Mutations in a minibinder designed against a CBS domain-containing protein

The target was a CBS domain-containing protein from Euteleostomi.

Target sequence: MSEMPKPAFMKKNLDELGIGTYHNIAFIHPDTPIIKALNIFVERRISALPVVDESGKVVDIYSKFDVINLAAEKTYNNLDITVTQALQHRSQYFEGVVKCSMLETLETIVDRIVKAEVHRLVVVNEADSIVGIISLSDILQALVLTPAGAKQKENESE

Starting binder sequence: NIILDEIERMIRQHSGENRRFLRIIYIIFMRMLEEAGDDEEELLKIESDYRMFKRFYRRYILGLPDQ

Computed backbone of the complex, before any changes:
Amino acid sequence: MSEMPKPAFMKKNLDELGIGTYHNIAFIHPDTPIIKALNIFVERRISALPVVDESGKVVDIYSKFDVINLAAEKTYNNLDITVTQALQHRSQYFEGVVKCSMLETLETIVDRIVKAEVHRLVVVNEADSIVGIISLSDILQALVLTPAGAKQKENESE
Amino acid sequence: NIILDEIERMIRQHSGENRRFLRIIYIIFMRMLEEAGDDEEELLKIESDYRMFKRFYRRYILGLPDQ
Repeated sequence: MSEMPKPAFMKKNLDELGIGTYHNIAFIHPDTPIIKALNIFVERRISALPVVDESGKVVDIYSKFDVINLAAEKTYNNLDITVTQALQHRSQYFEGVVKCSMLETLETIVDRIVKAEVHRLVVVNEADSIVGIISLSDILQALVLTPAGAKQKENESE
Repeated sequence: NIILDEIERMIRQHSGENRRFLRIIYIIFMRMLEEAGDDEEELLKIESDYRMFKRFYRRYILGLPDQ
């Protein structure tokens, strides 16, 4: 009657599991021109950027999908508009950046990312300041590679 | 997409918690593929991740010996 062997690692938090990226985190500001964000996507080979306000708090995330959606709206002819302006056209069902803390369990984080239409979570501290980012690949590896003795793969994913 | 088709078949072969887990895996791969688009380097990483998932699936969901 025991369920899967997964419950133990699902109850561990990000800190205990050691998953995510916690160094050299790129971010932008609400008044950053979109063209600058696009350059960062290309130069860093990343697909999403946390948006950090003047107080250092994470207030949103901007992704390549936001660029595609903006272009599909055919509202703008150039990319010197700000992040704030570009994000004004998002679906009203978008509830803002999806965050987590290192103290939350993998189970909670998996549930959160499954319910959201995002490709990563921003890891924040108690002050809402960015400390890391966790990708879908990080979550997948935690689900299938860490717990069952299948942790031979050394991933620097994302 | 071959990866998504295969996971969908896995989902149909299971029920309860295993089916719920496999639906989560399906969503994760769907979104990773969506983000990768036509980027060949990212697609190769996703294929590598899928091979690792299949080993997990075979061993821990199907209960088969590692081959």

All structures and outcomes described here were predicted by a structural model and have not been verified by measurement.

1. Against the starting design, the first baseline, F29I, E35M and D39S together were predicted to give a poorer binder. On binder helix 2, E35 had formed a salt bridge with target R120 and a hydrogen bond with target S47, whereas the uncharged M35 only rested against target H119. In the following loop, S39 lost the salt bridge to target R45. I29 still touched target L140, but binder E34 lost its contacts with target F65 and H119. The missing polar interactions probably mattered, although no mutation was isolated.

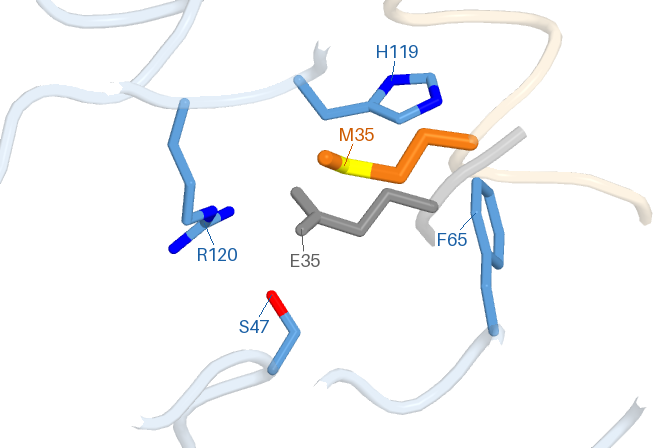
E35M with target S47, F65, H119 and R120; in the close-ups, old side chains are gray, new ones orange and target residues blue. Each close-up shows one of several predicted models, with close polar atoms joined by dashes; the text follows the consensus of the predictions, so the two can differ.

2. The R31M, E34T and D39E variant was predicted to bind worse than the baseline. On helix 2, R31 had donated hydrogen bonds to the backbone of target I113 and V114. Methionine could not do so, though it lay against target E117, V118, H119 and L136. T34 stayed on target F65 but lost the hydrogen bond to H119, and E39 paired with target K64 in place of R45. Any of these changes could have contributed.

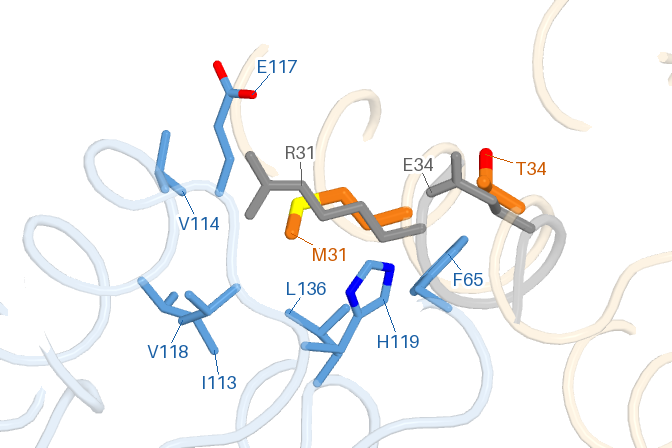
R31M and E34T with target F65, I113, V114, E117, V118, H119 and L136.

3. The predicted effect of R31K on binding was favorable. Lysine kept arginine's positive charge and its packing against target V114 and L136, while giving up the hydrogen bonds to target I113, V114 and H119. Elsewhere, binder M52 gained contact with target V144, and binder M32 lost contact with target S137. The slimmer side chain may have fitted more easily, but the contacts did not clearly explain the gain. This variant became the baseline.

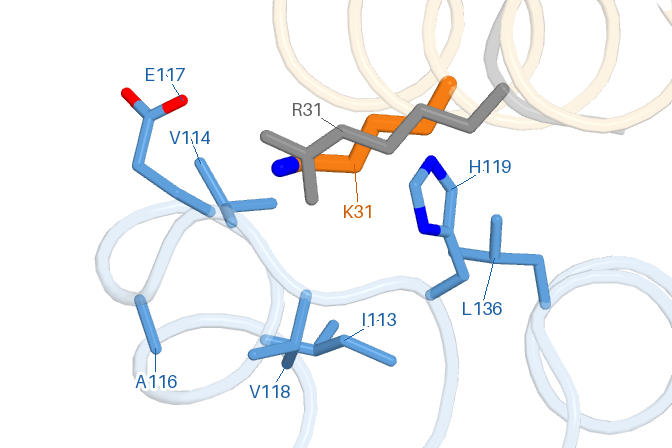
R31K with target I113, V114, A116, E117, V118, H119 and L136.

4. With L44M, the binder was expected to grip the target about as well as the baseline did. Neither leucine nor methionine at this helix 3 position made a lasting target contact, consistent with a neutral exchange of hydrophobic residues. Binder F21 picked up a contact with target M4, to no evident benefit. The mutation was not kept.

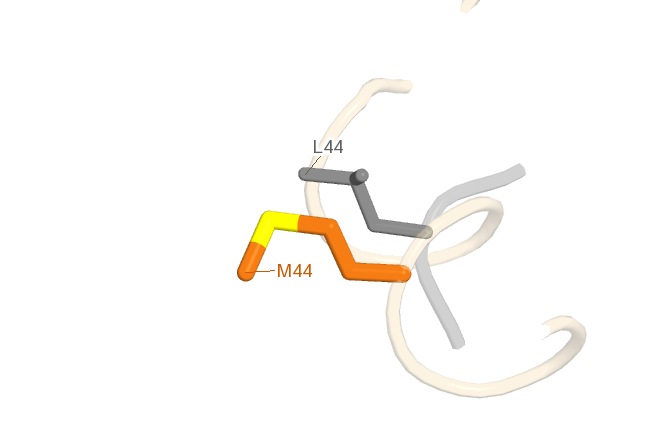
L44M, with no target residue near enough to be drawn.

5. The I27L, M32W and R59L variant, set against the baseline, was predicted to be a far weaker binder. It could not be placed reliably on the target, so its contacts were unknown. On helix 2, I27 had touched target V114 and M32 had touched target L136, while R59 on helix 3 had no regular partner. Crowding by the bulky tryptophan was one plausible cause, but its effect could not be separated from the others.

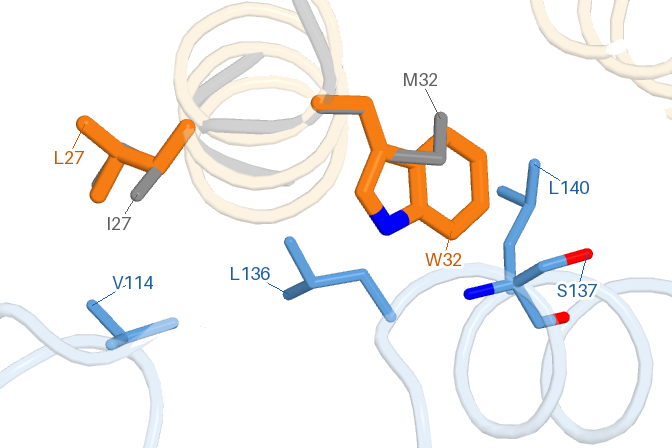
M32W and I27L, overlaid on the baseline pose, with target V114, L136, S137 and L140.

6. Against the baseline, F21A, K31Y and S48A were predicted to leave a much poorer binder. No dependable bound arrangement emerged. F21A removed a helix 2 ring that had lain against target K6 and L143, and K31Y put a rigid ring where flexible lysine had met target V114 and L136. Binder S48 had made no persistent target contact. Lost packing at position 21, added bulk at position 31, or both may have been responsible.

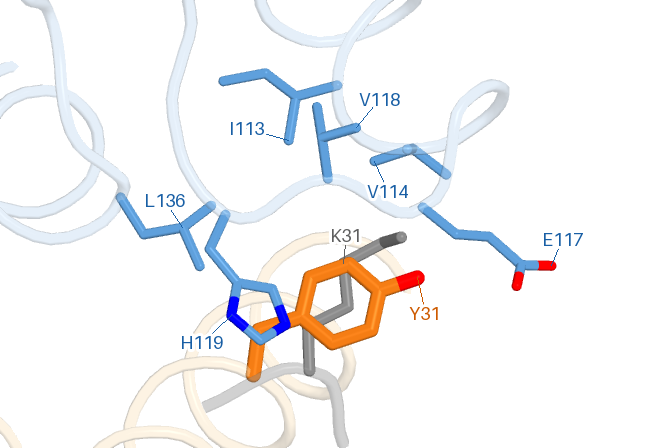
K31Y with target I113, V114, E117, V118, H119 and L136.

7. The D49R variant was predicted to bind far worse than the baseline. From helix 3, D49 had accepted a hydrogen bond from target S137 and sat against target L140. With arginine there, the binder's placement became uncertain. A short carboxylate is a good partner for a serine hydroxyl, and the much longer, positive arginine probably matched neither the space nor the chemistry.

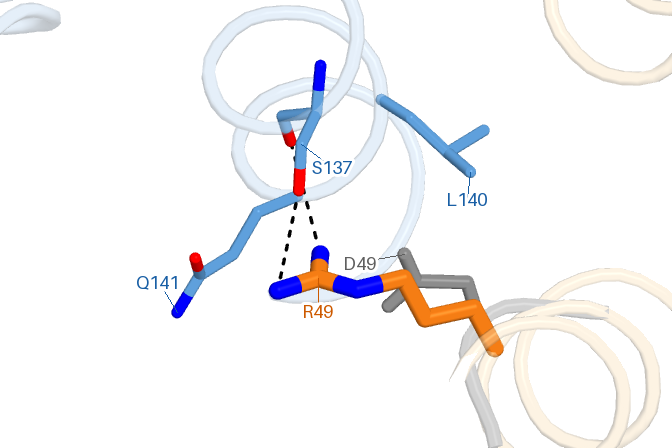
D49R with target S137, L140 and Q141.

8. The combined effect of I2Y, E42D and K54M on predicted binding was strongly favorable. On helix 3, E42 had only grazed target R45, whereas D42 formed a salt bridge with it. The binder shifted on the target, and its D39 regained the salt bridge to R45 seen in the starting design. Positions 2 (helix 1) and 54 (helix 3) had no stable target contact before or after. A better-placed acidic cluster was a reasonable explanation, although indirect effects of I2Y and K54M could not be excluded. All three mutations joined R31K in the new baseline.

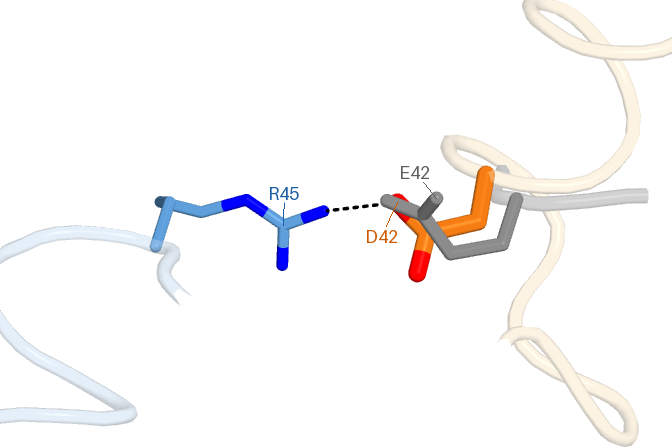
E42D with target R45.

9. With I28V, E35D and F56V, the binder was expected to grip the target far less well than the new baseline. Each mutation shrank an interface side chain: I28 had met target L136, E35 had reached target S47, H119 and R120, and F56 had covered target V144. The variant had no reliable pose. Preserving charge or hydrophobic character was apparently insufficient when reach was lost, though the share of each mutation was unknown.

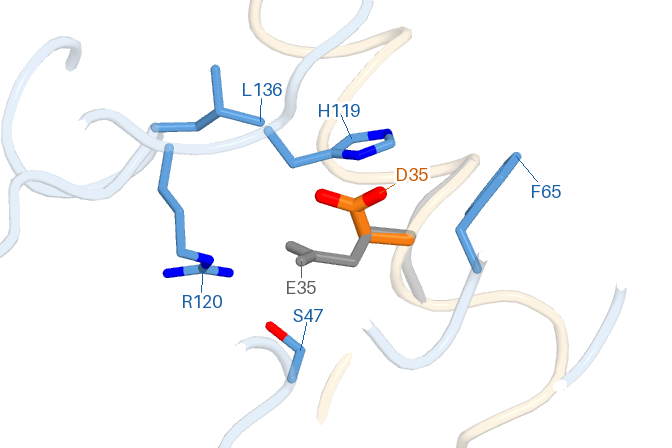
E35D, overlaid on the baseline pose, with target S47, F65, H119, R120 and L136.

10. The M32Y variant, compared with the baseline, was computed to be a much weaker binder. M32 had packed against target L136, and the tyrosine variant yielded no well-defined complex. Methionine can bend to fit a hydrophobic surface, whereas tyrosine brings a broad, rigid ring and a polar hydroxyl. This single mutation suggested little tolerance for such a ring, in keeping with the tryptophan-containing variant of trial 5.

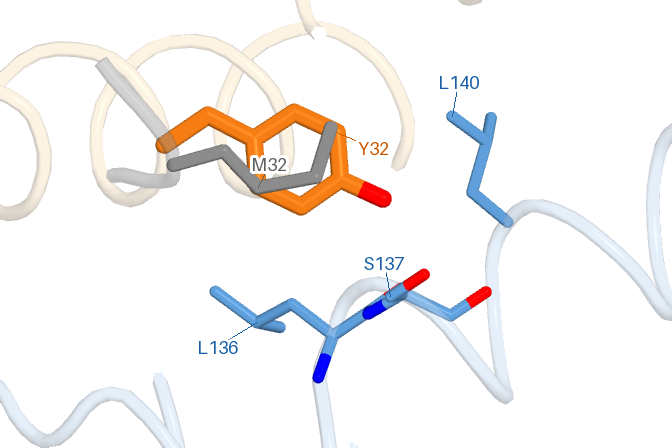
M32Y with target L136, S137 and L140.

11. Relative to the baseline, I28L was predicted to leave binding essentially unchanged. Isoleucine at this helix 2 position had touched target L136, while leucine leaned on target I139 and L140 instead. The hydrophobic patch seemed broad enough to accept a differently branched side chain of the same size. I28 was retained.

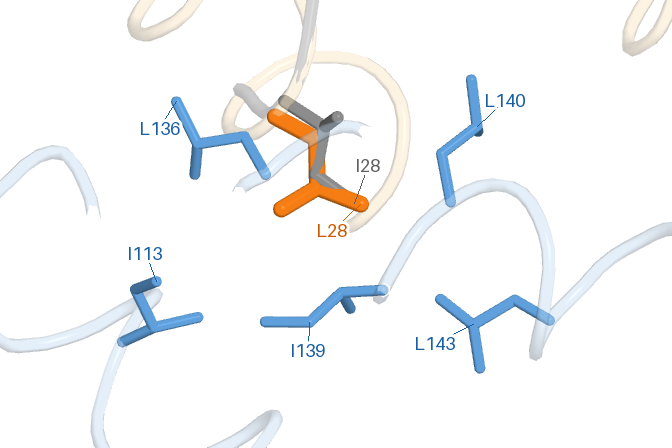
I28L with target I113, L136, I139, L140 and L143.

12. The Q13E variant was predicted to bind about as well as the baseline. Position 13 lay on binder helix 1, and neither residue engaged the target consistently, so the added negative charge presumably found no partner there. The mutation was not carried forward.

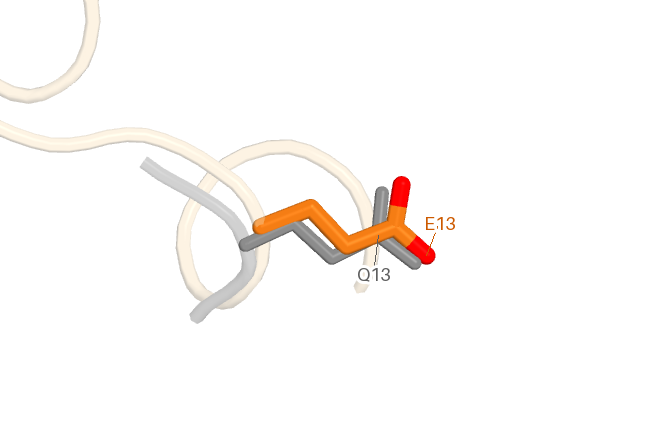
Q13E, with no target residue close enough to be shown.

13. Together, E34D, E35K and E41R had a strongly unfavorable effect on predicted binding relative to the baseline. E35 and E41 had formed salt bridges with target R120 and R45, respectively, and the replacements put positive charges beside those same arginines. Binder D39 and D42 also lost their bridges to target R45. The shorter D34 only brushed target H119, without glutamate's hydrogen bond or its contact with target F65. Charge repulsion was a likely contributor, though no reversal was tested alone.

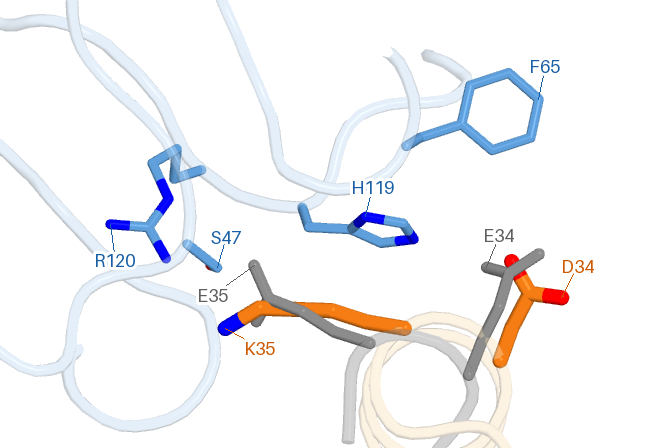
E35K and E34D with target S47, F65, H119 and R120.

14. With K31H, the binder's modelled grip on the target was far worse. In the current baseline, K31 lay along target V114 and L136 and donated a hydrogen bond to the backbone of target A116. Histidine kept only the L136 contact from this set, adding contact with target E117 and a backbone hydrogen bond to target H119. Binder E34 meanwhile lost its own hydrogen bond to H119. A short, mostly neutral ring probably could not reproduce lysine's reach and charged tip.

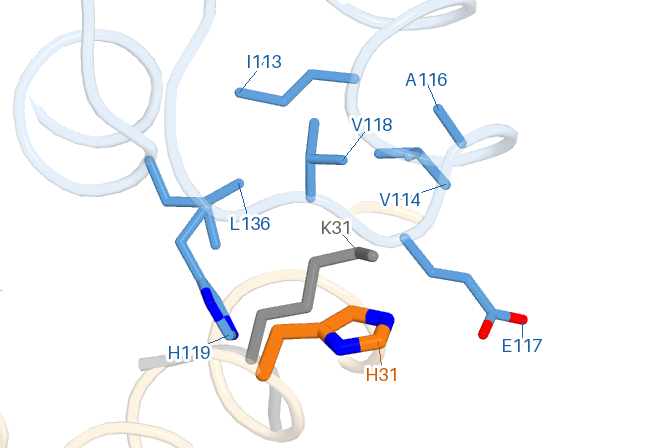
K31H with target I113, V114, A116, E117, V118, H119 and L136.

15. The F56L variant, set against the baseline, was predicted to be a far weaker binder. Leucine on helix 3 still touched target V144, as phenylalanine had, but the binder moved. Its F21 left target L143, I28 left target L136, and D49 lost the hydrogen bond to target S137, while M32 gained contact with target L140. The larger aromatic side chain thus appeared to help seat the whole binder, supporting contacts well beyond its own.

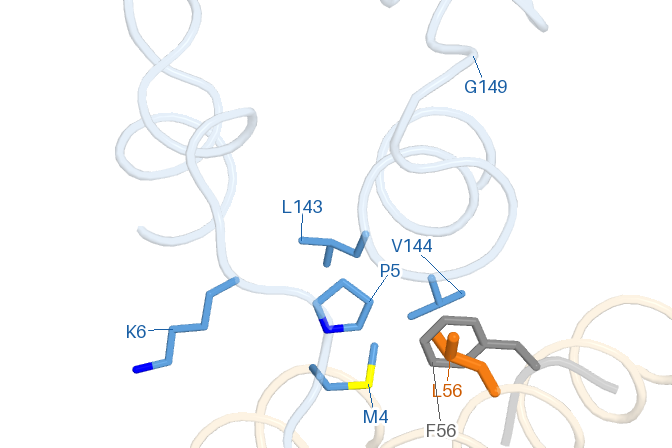
F56L with target M4, P5, K6, L143, V144 and G149.

16. Against the baseline, F21L, M32A and E34Q were predicted to produce a much poorer binder. Its position on the target could not be established. These helix 2 mutations reduced the side chain facing target P5 and L143, truncated the methionine on target L136, and neutralized the glutamate beside target F65 and H119. Loss of hydrophobic packing was a plausible cause, but it could not be assigned to one position.

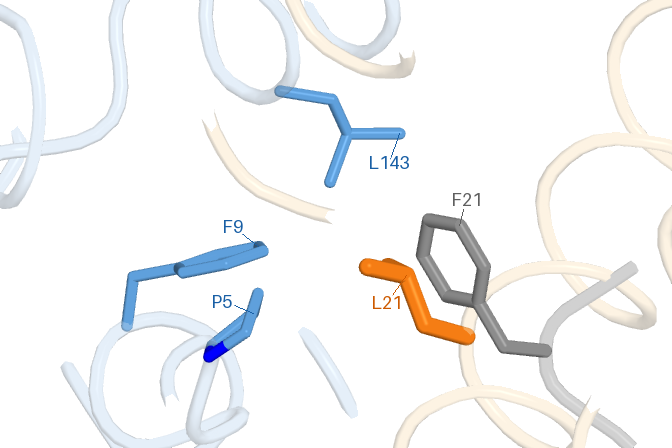
F21L with target P5, F9 and L143.

17. The L44M variant, now built on the baseline from trial 8, was predicted to bind about as well as that baseline. As in trial 4, neither side chain held a contact with the target. A contact between binder E17 and target K6 appeared without apparent advantage, and L44 was retained.

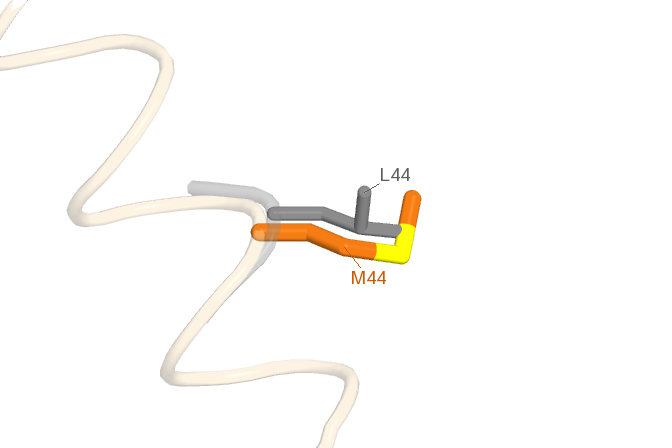
L44M, with no target residue within drawing range.

18. The predicted effect of M32R, E34N and E41P on binding, relative to the baseline, was strongly unfavorable. No trustworthy pose was obtained. M32R introduced charge where methionine had met the hydrophobic target L136, and E34N shortened and neutralized the partner of target H119. E41P removed an acid that had paired with target R45, and proline may also have altered the start of helix 3. Their separate effects were not resolved.

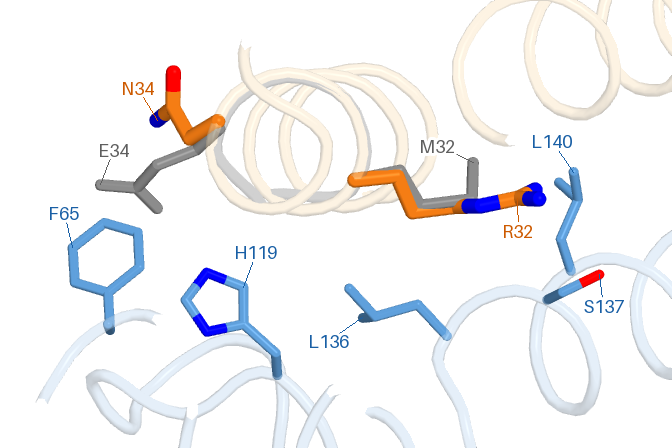
M32R and E34N, overlaid on the baseline pose, with target F65, H119, L136, S137 and L140.

The best design overall was that of trial 8, carrying I2Y, R31K, E42D and K54M. It was predicted to bind far better than the starting design, and its interface was modelled with confidence.

Final binder sequence: NYILDEIERMIRQHSGENRRFLRIIYIIFMKMLEEAGDDEEDLLKIESDYRMFMRFYRRYILGLPDQ

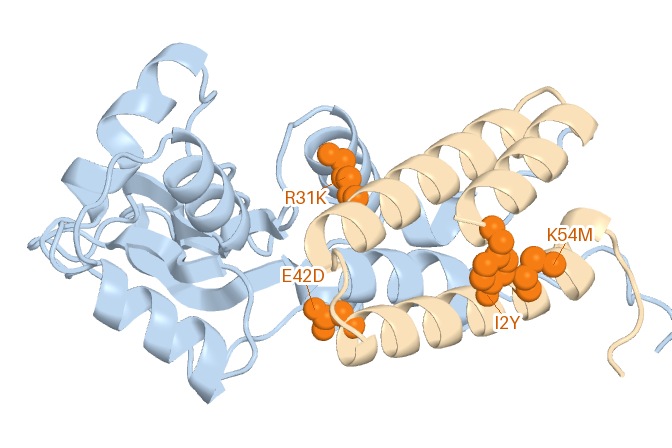
The final complex, with the target pale blue, the binder pale orange and side chains that differ from the start shown as orange spheres.

Overall, the predictions favored a hydrophobic face on binder helices 2 and 3. F21, I24, I27, I28, F29, M32, M52 and F56 covered a target surface that included V110, V114, L136, L140, L143 and V144. Size and shape mattered: phenylalanine was preferred to leucine at position 56, and flexible methionine to tyrosine at position 32, while position 28 accepted isoleucine or leucine.

Around this face, the predictions favored acidic binder residues, with D39, E41 and D42 around target R45, E35 at target R120 and S47, E34 at target H119, and D49 at target S137. Of these, only D49 was mutated alone. At binder position 31, lysine was the best residue tried, probably because its slender chain could lie along target V114 and L136 and still reach the target backbone. The changes to avoid were positive charges facing target R45, R120 or S137, rings at binder positions 31 and 32, and smaller side chains at the main packing positions. Conservative mutations at binder positions 13 and 44, off the interface, offered no predicted gain.